# An antibody Fv against a Bacillus YqaH family protein

One glutamate stands out on the largely helical site of this target, a YqaH family protein from Bacillus: a lysine and two tyrosines of the starting antibody converge on it.

Target sequence: MNLDKFLKNDREKAEELLKATHALVIESMLKAWIDKDYTACVKHAALIISHCQDLKRMETCKALQETLDALSEKEISRLGRGDLNQIK

Starting Fv: VH: QVQLVQSGAEVRKPGASVTVSCKTSGYTFTGSNIVWVRQAPGQGLEWMGVIIPLVGVSYFAQKFKGRVTLTRDTSTSTVFMELSSLRSDDTAIYYCARKDYYFKDGQWISYIDFWGQGTLVTVSS VL: DIVMTQSPLSLPVTPGEAASISCRSSQSLLLFGGPTLLDWYLQKPGQSPQLLIYLVSNRFTGVPHRFSGSGSGTEFTLKISRVEAEDVGVYYCMQSLYSYTFGQGTKVEIK

Predicted starting complex, target first:
């Protein structure tokens, strides 16, 4: 499973959500749809949306951390050259 | 080491209910599903239902709708199967098994890889 | 529900010979745009079922290479290239597209 989109501390939860969301789609939502059980469809869709929002937030956290790491690396490089001028 | 350990054999009269437990260990309980399969004496395998432990959602074979209930207790990593309104033809070995899902090479892979030891439920009239 | 039909239901074999088990589904097992959801299980005498082949042709971990699966659409085959004594038991195909169903089972015995 490709978990590189997530911070290391998020990977266990992200994997759990990915697996549960896939099962909700294939095992529960598809069956509810075939059975025309629209009440169940609404309940399953709400859970799927909630899980996808959590996954999206985790991806955003990873992307933000990568940006912060790159900015910190650039600042450290500048200071290592003895340059006291501010970088902005 | 993944293990599914089931509760012991049960004897019931027709019309009663039975609960079989399935305690899991060696993996993240909420990261996989639990399916239930039964086997009557001298007969083949028959799927009963599946539970998604993370959310407690269950889905059943049509034959068992209204008679089977699947629940879980995440604090003990245990799934429970209750079968009600028992009949003599419900005499069977009942198995729990883990269904896992993996995303690999652009595709979802799924399979049932670990099985409990089975629980004999005898319904005598 | 999707009906799974196996043949033969009984298969006596001489050790070292090949065995072939067929499985037919009442409808295609292809998940829309994805895999074909057909698995094979072995139940040895007195044991719980064990996974052999998943998604038509993939051997599960630790399954000997003498086991192979093939097929597509509605017709599937499990082959054992050289049957050994430890291969005795009942073989089941199973579909998991929805409402999981097993074939009737094929009892493999040494004669």
């Amino acid at each position: 499973m490709n978990l590189d989109k997530f911070l290391k501390n998020d990977r266990e939860k992200a994997e759990e959500l990915l697996k549960a969301t896939h099962a909700l789609v294939i095992e529960s939502m598809l069956k509810a749809w075939i059975d025309k059980d629209y009440t169940a469809c609404v309940k399953h869709a709400a859970l799927i949306i909630s899980h996808c929002q959590d996954l999206k937030r985790m991806e955003t956290c990873k992307a933000l951390q990568e940006t912060l790491d790159a900015l910190s690396e650039k600042e450290i490089s500048r200071l290592g050259r003895g340059d006291l001028n501010q970088i902005k | 080491q993944v293990q599914l350990v089931q509760s012991g054999a049960e004897v019931r009269k027709p019309g009663a209910s039975v609960t079989v437990s399935c305690k899991t260990s060696g993996y993240t309980f909420t990261g996989s599903n639990i399916v239930w399969v039964r086997q009557a004496p001298g007969q083949g395998l028959e799927w009963m239902g599946v539970i998604i432990p993370l959310v407690g959602v269950s889905y059943f074979a049509q034959k068992f709708k209204g008679r089977v209930t699947l629940t879980r207790d995440t604090s003990t990593s245990t799934v429970f199967m209750e079968l009600s309104s028992l009949r003599s033809d419900d005499t069977a070995i009942y198995y729990c098994a883990r269904k896992d899902y993996y995303f690999k090479d652009g595709q979802w892979i799924s399979y049932i890889d670990f099985w409990g030891q089975g629980t004999l439920v005898t319904v005598s009239s | 529900d999707i009906v799974m039909t196996q043949s033969p239901l009984s298969l006596p074999v001489t050790p070292g010979e090949a065995a072939s088990i067929s499985c037919r589904s009442s409808q295609s097992l292809l998940l829309f745009g994805g895999p074909t959801l057909l698995d094979w299980y072995l139940q040895k005498p007195g044991q719980s079922p064990q996974l052999l082949i998943y998604l038509v042709s993939n051997r599960f971990t630790g399954v000997p290479h003498r086991f192979s699966g093939s097929g597509s659409g509605t017709e599937f085959t499990l082959k054992i290239s050289r049957v050994e004594a430890e291969d005795v038991g009942v073989y089941y195909c199973m579909q998991s597209l929805y409402s999981y169903t097993f074939g009737q089972g094929t009892k493999v015995e040494i004669k």

All structures and outcomes here are computed predictions, untested by experiment. Binder residues are marked HC (heavy chain) or LC (light chain), and numbering is sequential along each chain.

At the start, target Glu27 forms a salt bridge with HC Lys99 and hydrogen bonds with HC Tyr101 and LC Tyr100. CDR-H2 covers a nonpolar patch comprising target Ala20, Ala23, Leu24 and Leu47.

## CDR-H2 and CDR-H3

Q: I need a binder at least as good as the starting design. Does HC Tyr59His clear that bar?

A: Yes, it is predicted to surpass it by far, and becomes the running best. In CDR-H2, tyrosine rests against target Lys31, while histidine touches both Lys31 and Glu27. HC Thr28 also gains contact with target Glu16, and HC Leu54 with target Leu17. The smaller polar ring may let the heavy chain settle better along the helix.

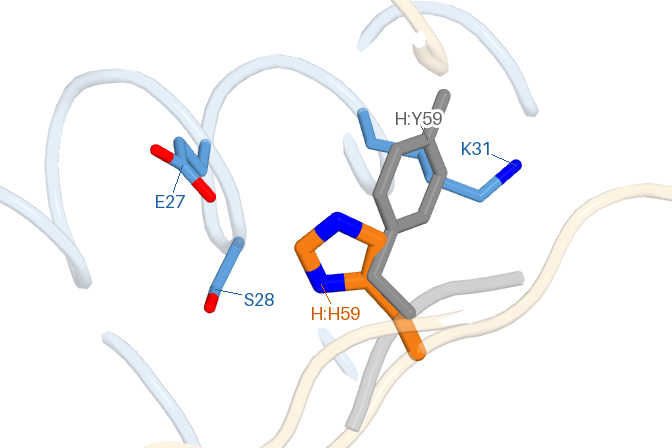
HC Tyr59His, with the old side chain gray, the new one orange, and target Glu27, Ser28 and Lys31 blue. In every panel, a dashed line is a polar contact in that particular model; the description keeps to bonds found in a majority of the models.

Q: True or false: with HC Val57Ile, the binder no longer binds as well as the running best.

A: False; predicted binding is about the same, and valine stays. Valine in this CDR-H2 position meets target Leu24 and His44, whereas isoleucine keeps only His44. Elsewhere, contacts are both gained and lost, and these shifts may cancel out.

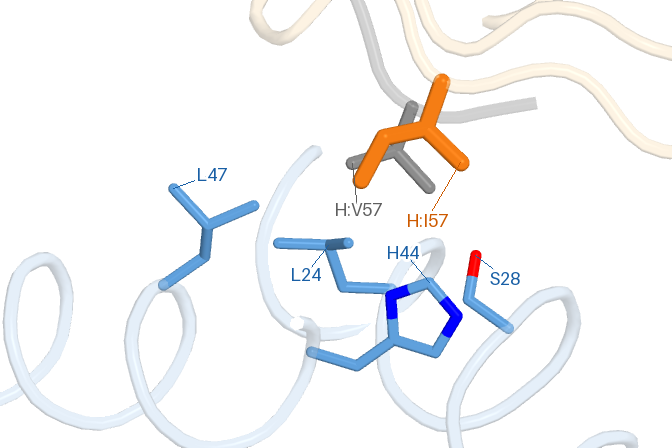
HC Val57Ile beside target Leu24, Ser28, His44 and Leu47.

Q: Would HC Ile52Val be a gain or a loss for binding?

A: A predicted loss, so isoleucine stays. From CDR-H2 it covers target Ala20, Ala23 and Leu24, while valine only grazes Ala20. Alanines project little from a helix, so the extra carbon is probably needed to reach this surface.

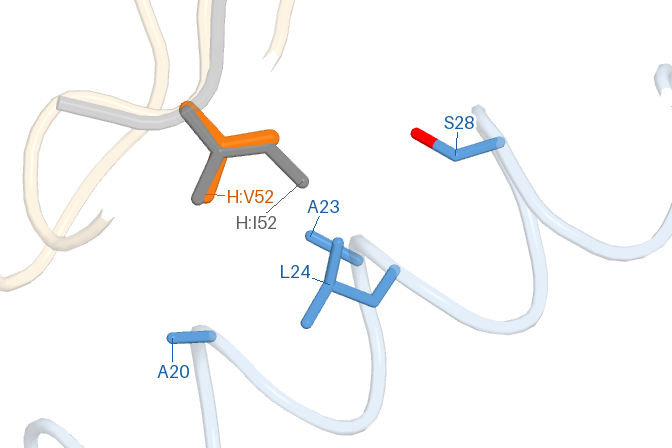
HC Ile52Val beside target Ala20, Ala23 and Leu24.

Q: Evaluate HC Tyr102Arg: better binder, worse binder, or equivalent?

A: Equivalent in the prediction, and not kept. This CDR-H3 tyrosine hardly reaches target Lys19. Arginine puts a like charge near that lysine without evident cost, perhaps because flexible side chains at the rim can stay solvated.

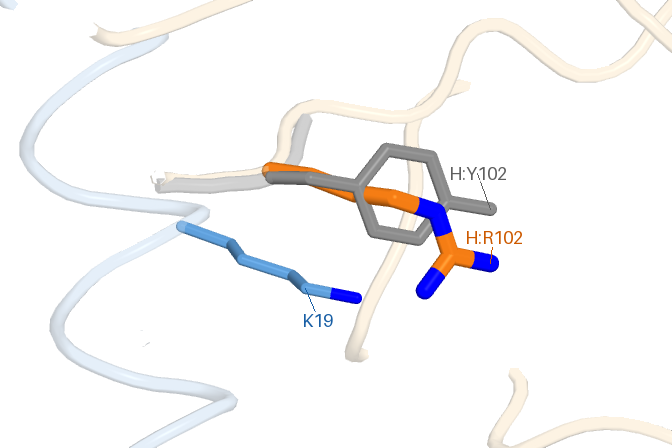
HC Tyr102Arg near target Lys19.

Q: Does the HC His59Asn mutant at least match the running best?

A: Yes, it is predicted to match it, and histidine remains. Asparagine keeps the contact with target Lys31 and replaces packing against Glu27 with hydrogen bonds to that residue's backbone and to target Ser28. Either compact polar side chain seems to suit this spot.

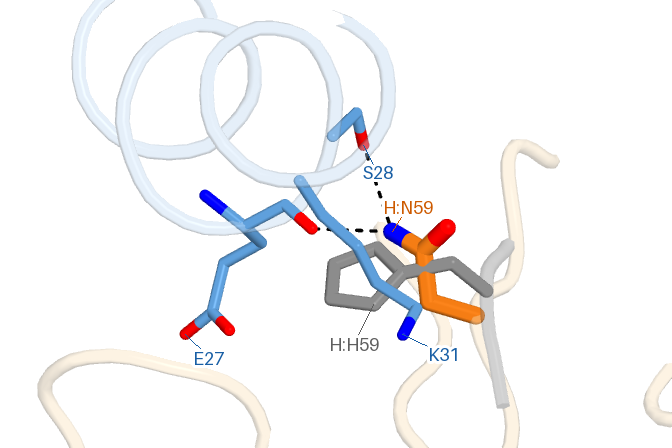
HC His59Asn beside target Glu27, Ser28 and Lys31.

## CDR-L3 and HC position 59

Q: True or false: LC Ser99Thr binds less well than the running best.

A: False; it is predicted to bind better, and is carried forward. This CDR-L3 serine hydrogen-bonds to target Lys31, whereas threonine packs against it. Lysine has a long hydrocarbon stem beneath its charge, which may suit the added methyl group.

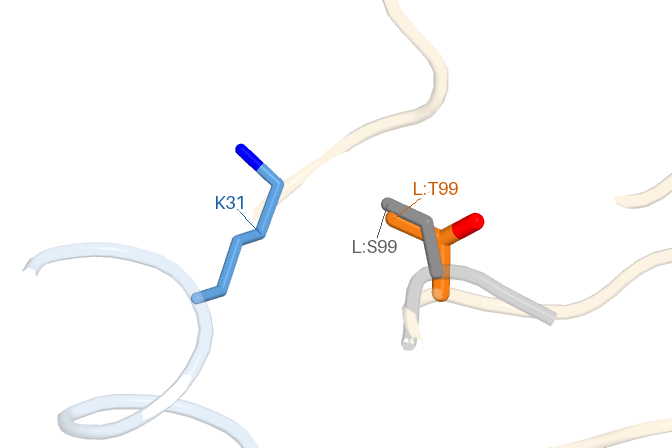
LC Ser99Thr beside target Lys31.

Q: Would LC Leu97Ile be a gain or a loss?

A: Neither, as modelled, so leucine stays in CDR-L3. Leucine brushes target Leu30; isoleucine also brushes Ile26 and Glu27, and LC Tyr98 gains contact with target Glu27. Neither isomer engages firmly, which may be why their shapes matter little.

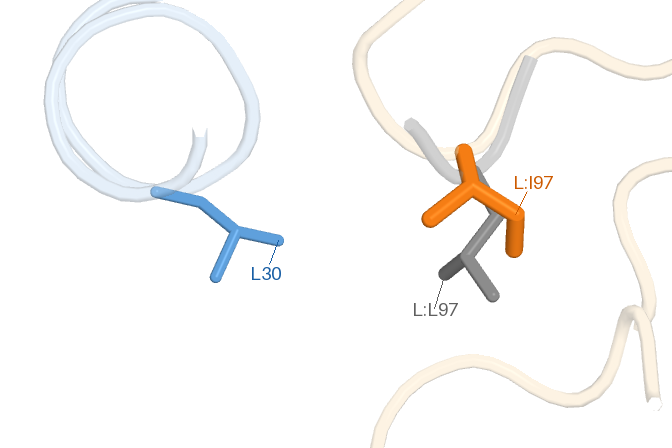
LC Leu97Ile near target Leu30.

Q: Evaluate HC His59Tyr, now alongside LC Thr99: better, worse, or equivalent?

A: A worse predicted binder, so histidine stays. Tyrosine keeps the packing against target Glu27 and Lys31, adds Ser28 and hydrogen-bonds to Glu27. However, LC Tyr100 loses its packing against that glutamate. The larger ring may make its extra contacts at a neighbour's expense.

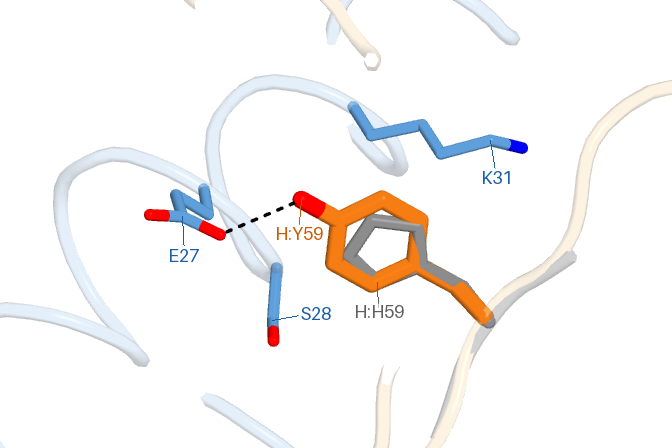
HC His59Tyr beside target Glu27, Ser28 and Lys31.

## The heavy-chain loops and LC position 99

Q: I need to equal or beat the running best. Does HC Gly31Asp/Ile52Leu clear that bar?

A: No, it is predicted to fall short, and is dropped. In CDR-H1, glycine skims target Glu16 and Lys19; aspartate presses on both, bringing negative charge close to Glu16. Leucine retains target Ala23 and Leu24 but exchanges Ala20 for Glu27. Repulsion, altered nonpolar fit or both could be responsible.

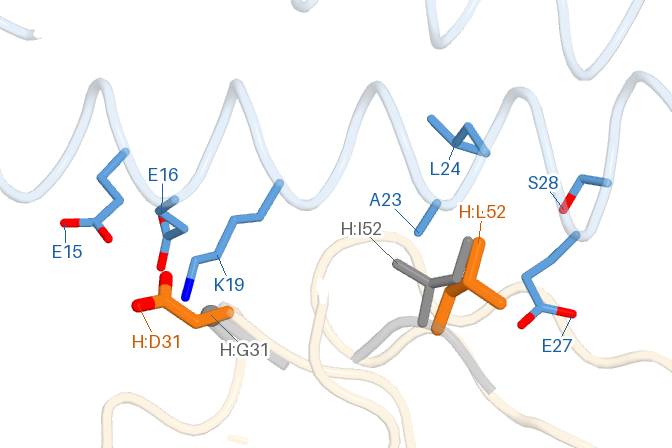
HC Gly31Asp/Ile52Leu with target Glu16, Lys19, Ala23, Leu24 and Glu27.

Q: True or false: with HC Trp108Asn/LC Thr99Tyr, binding no longer matches the running best.

A: True; predicted binding is far weaker, and neither change is kept. The CDR-H3 tryptophan spans target Met1, Leu18, Lys19 and His22 and hydrogen-bonds to His22, while asparagine retains only packing against His22. LC Tyr99 still touches target Lys31 and adds a hydrogen bond to it. Losing the broad indole ring plausibly hurts, but this mutant cannot separate the two changes.

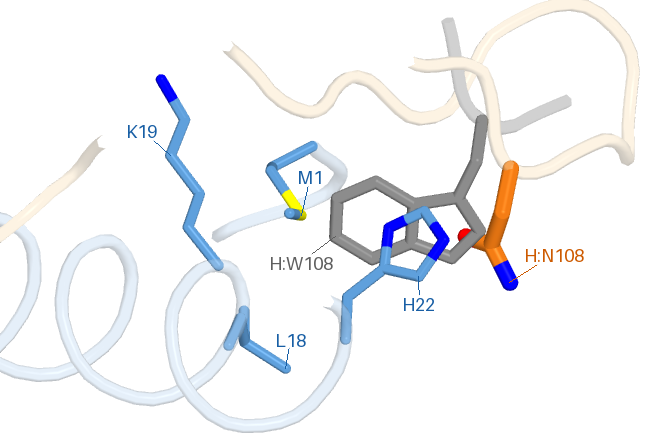
HC Trp108Asn beside target Met1, Leu18, Lys19 and His22.

Q: Would HC Trp108Tyr alone be a gain or a loss?

A: A computed loss, so tryptophan stays. Tyrosine reaches target Met1 and His22 but gives up Leu18, Lys19 and the hydrogen bond to His22. HC Tyr101 also loses its backbone hydrogen bond to target Lys19. A single ring seems too small for this surface.

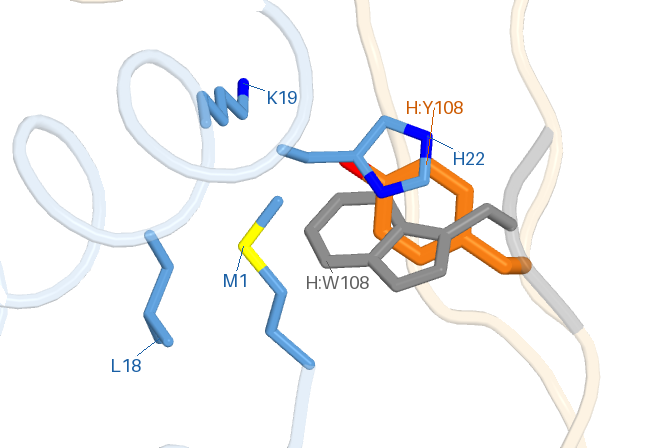
HC Trp108Tyr beside target Met1, Leu18, Lys19 and His22.

Q: Evaluate HC His59Tyr/LC Thr99Pro: better, worse, or equivalent?

A: Far worse in the prediction, and discarded. Both original residues touch target Lys31, but the mutant cannot be placed reliably on the target, so contacts offer no explanation. Tyrosine is already unfavorable alone; proline, which restricts the backbone, may also distort CDR-L3.

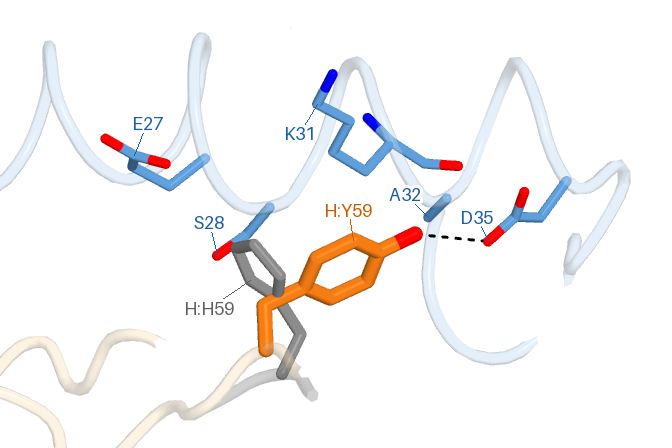
HC His59Tyr with target Glu27, Ser28, Lys31, Ala32 and Asp35.

## CDR-H1 and CDR-H2

Q: Is HC Thr28Asn/Asn33Thr at least as good as the running best?

A: Yes, it is predicted to surpass it, and both CDR-H1 changes are carried forward. HC Thr28 hydrogen-bonds to target Glu12 and leans on Glu16; asparagine instead hydrogen-bonds to Glu16, a natural pairing of amide and carboxylate. Either residue at HC position 33 only grazes target Ala23. HC Thr30 gains packing against target Glu16, though some contacts elsewhere disappear. A better fit around that glutamate may help, but neither change can be credited alone.

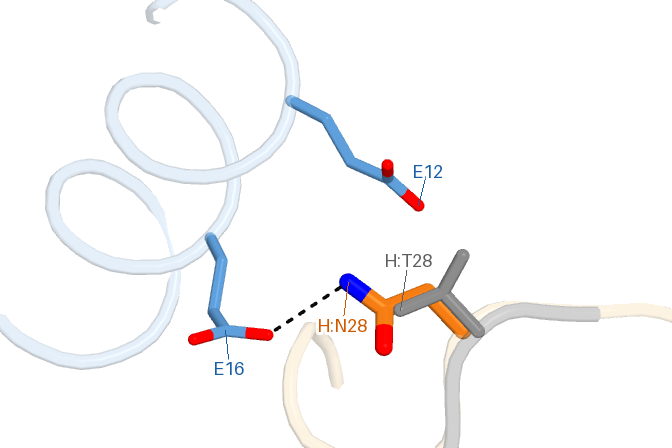
HC Thr28Asn beside target Glu12 and Glu16.

Q: True or false: HC Ile52Lys/His59Gln binds less well than the running best.

A: True, as predicted, and the pair is dropped. Lysine keeps target Ala23 and forms a salt bridge with Glu27, but abandons Ala20 and Leu24. Glutamine loses histidine's contact with target Glu27 and scarcely reaches Lys31, while LC Tyr100 loses its hydrogen bond to that glutamate. The new salt bridge apparently cannot repay these combined losses.

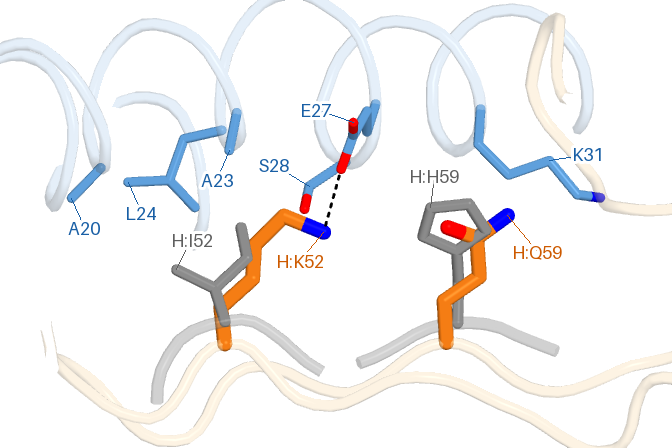
HC Ile52Lys/His59Gln with target Ala20, Ala23, Leu24, Glu27 and Lys31.

Q: Would HC Leu54Gly be a gain or a loss?

A: A modelled loss, so leucine stays. It lies against target Glu16 and Ala20, whereas glycine makes no lasting contact. HC Ile52 also loses target Ala20, and HC Val55 loses target Leu47, suggesting that leucine helps seat the rest of CDR-H2.

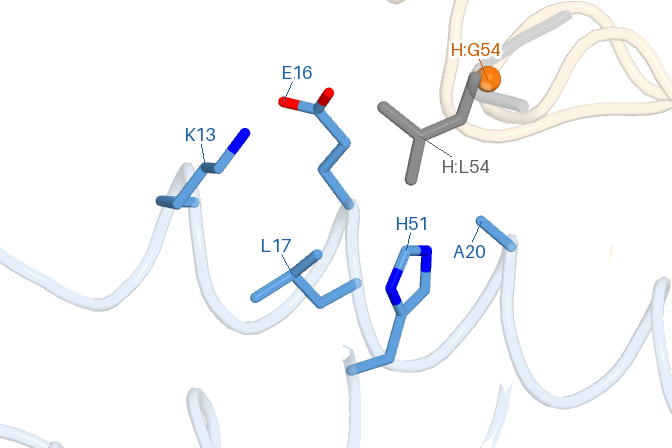
HC Leu54Gly near target Glu16, Leu17 and Ala20.

## The whole interface

The best design carries HC Thr28Asn/Asn33Thr/Tyr59His and LC Ser99Thr. It is predicted to bind far better than the start, with a confidently modelled interface.

Final Fv: VH: QVQLVQSGAEVRKPGASVTVSCKTSGYNFTGSTIVWVRQAPGQGLEWMGVIIPLVGVSHFAQKFKGRVTLTRDTSTSTVFMELSSLRSDDTAIYYCARKDYYFKDGQWISYIDFWGQGTLVTVSS VL: DIVMTQSPLSLPVTPGEAASISCRSSQSLLLFGGPTLLDWYLQKPGQSPQLLIYLVSNRFTGVPHRFSGSGSGTEFTLKISRVEAEDVGVYYCMQSLYTYTFGQGTKVEIK

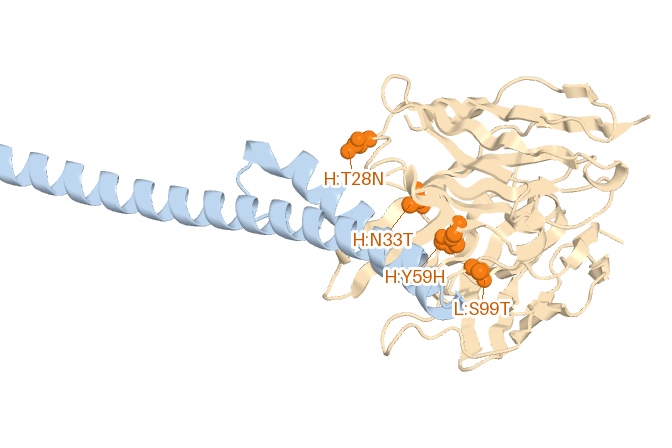
The final complex, with the target pale blue, the binder pale orange, and side chains that differ from the start as orange spheres.

The predictions favor aliphatic side chains with enough reach, HC Ile52 and Leu54, over the target's alanine-rich patch, and a broad HC Trp108 across target Met1, Leu18 and His22. Near target Lys31, they prefer compact polar residues: histidine or asparagine at HC 59 and threonine at LC 99. In CDR-H1, they favor HC Asn28 and Thr33, tested only together. The final model also retains HC Lys99, HC Tyr101 and LC Tyr100 around target Glu27, and HC Asp100 paired with target Lys19, although no mutant changes them.

The predictions disfavor shrinking HC 52, 54 or 108 and returning tyrosine to HC 59. They also caution against combinations that gain a salt bridge or hydrogen bond while giving up nonpolar packing.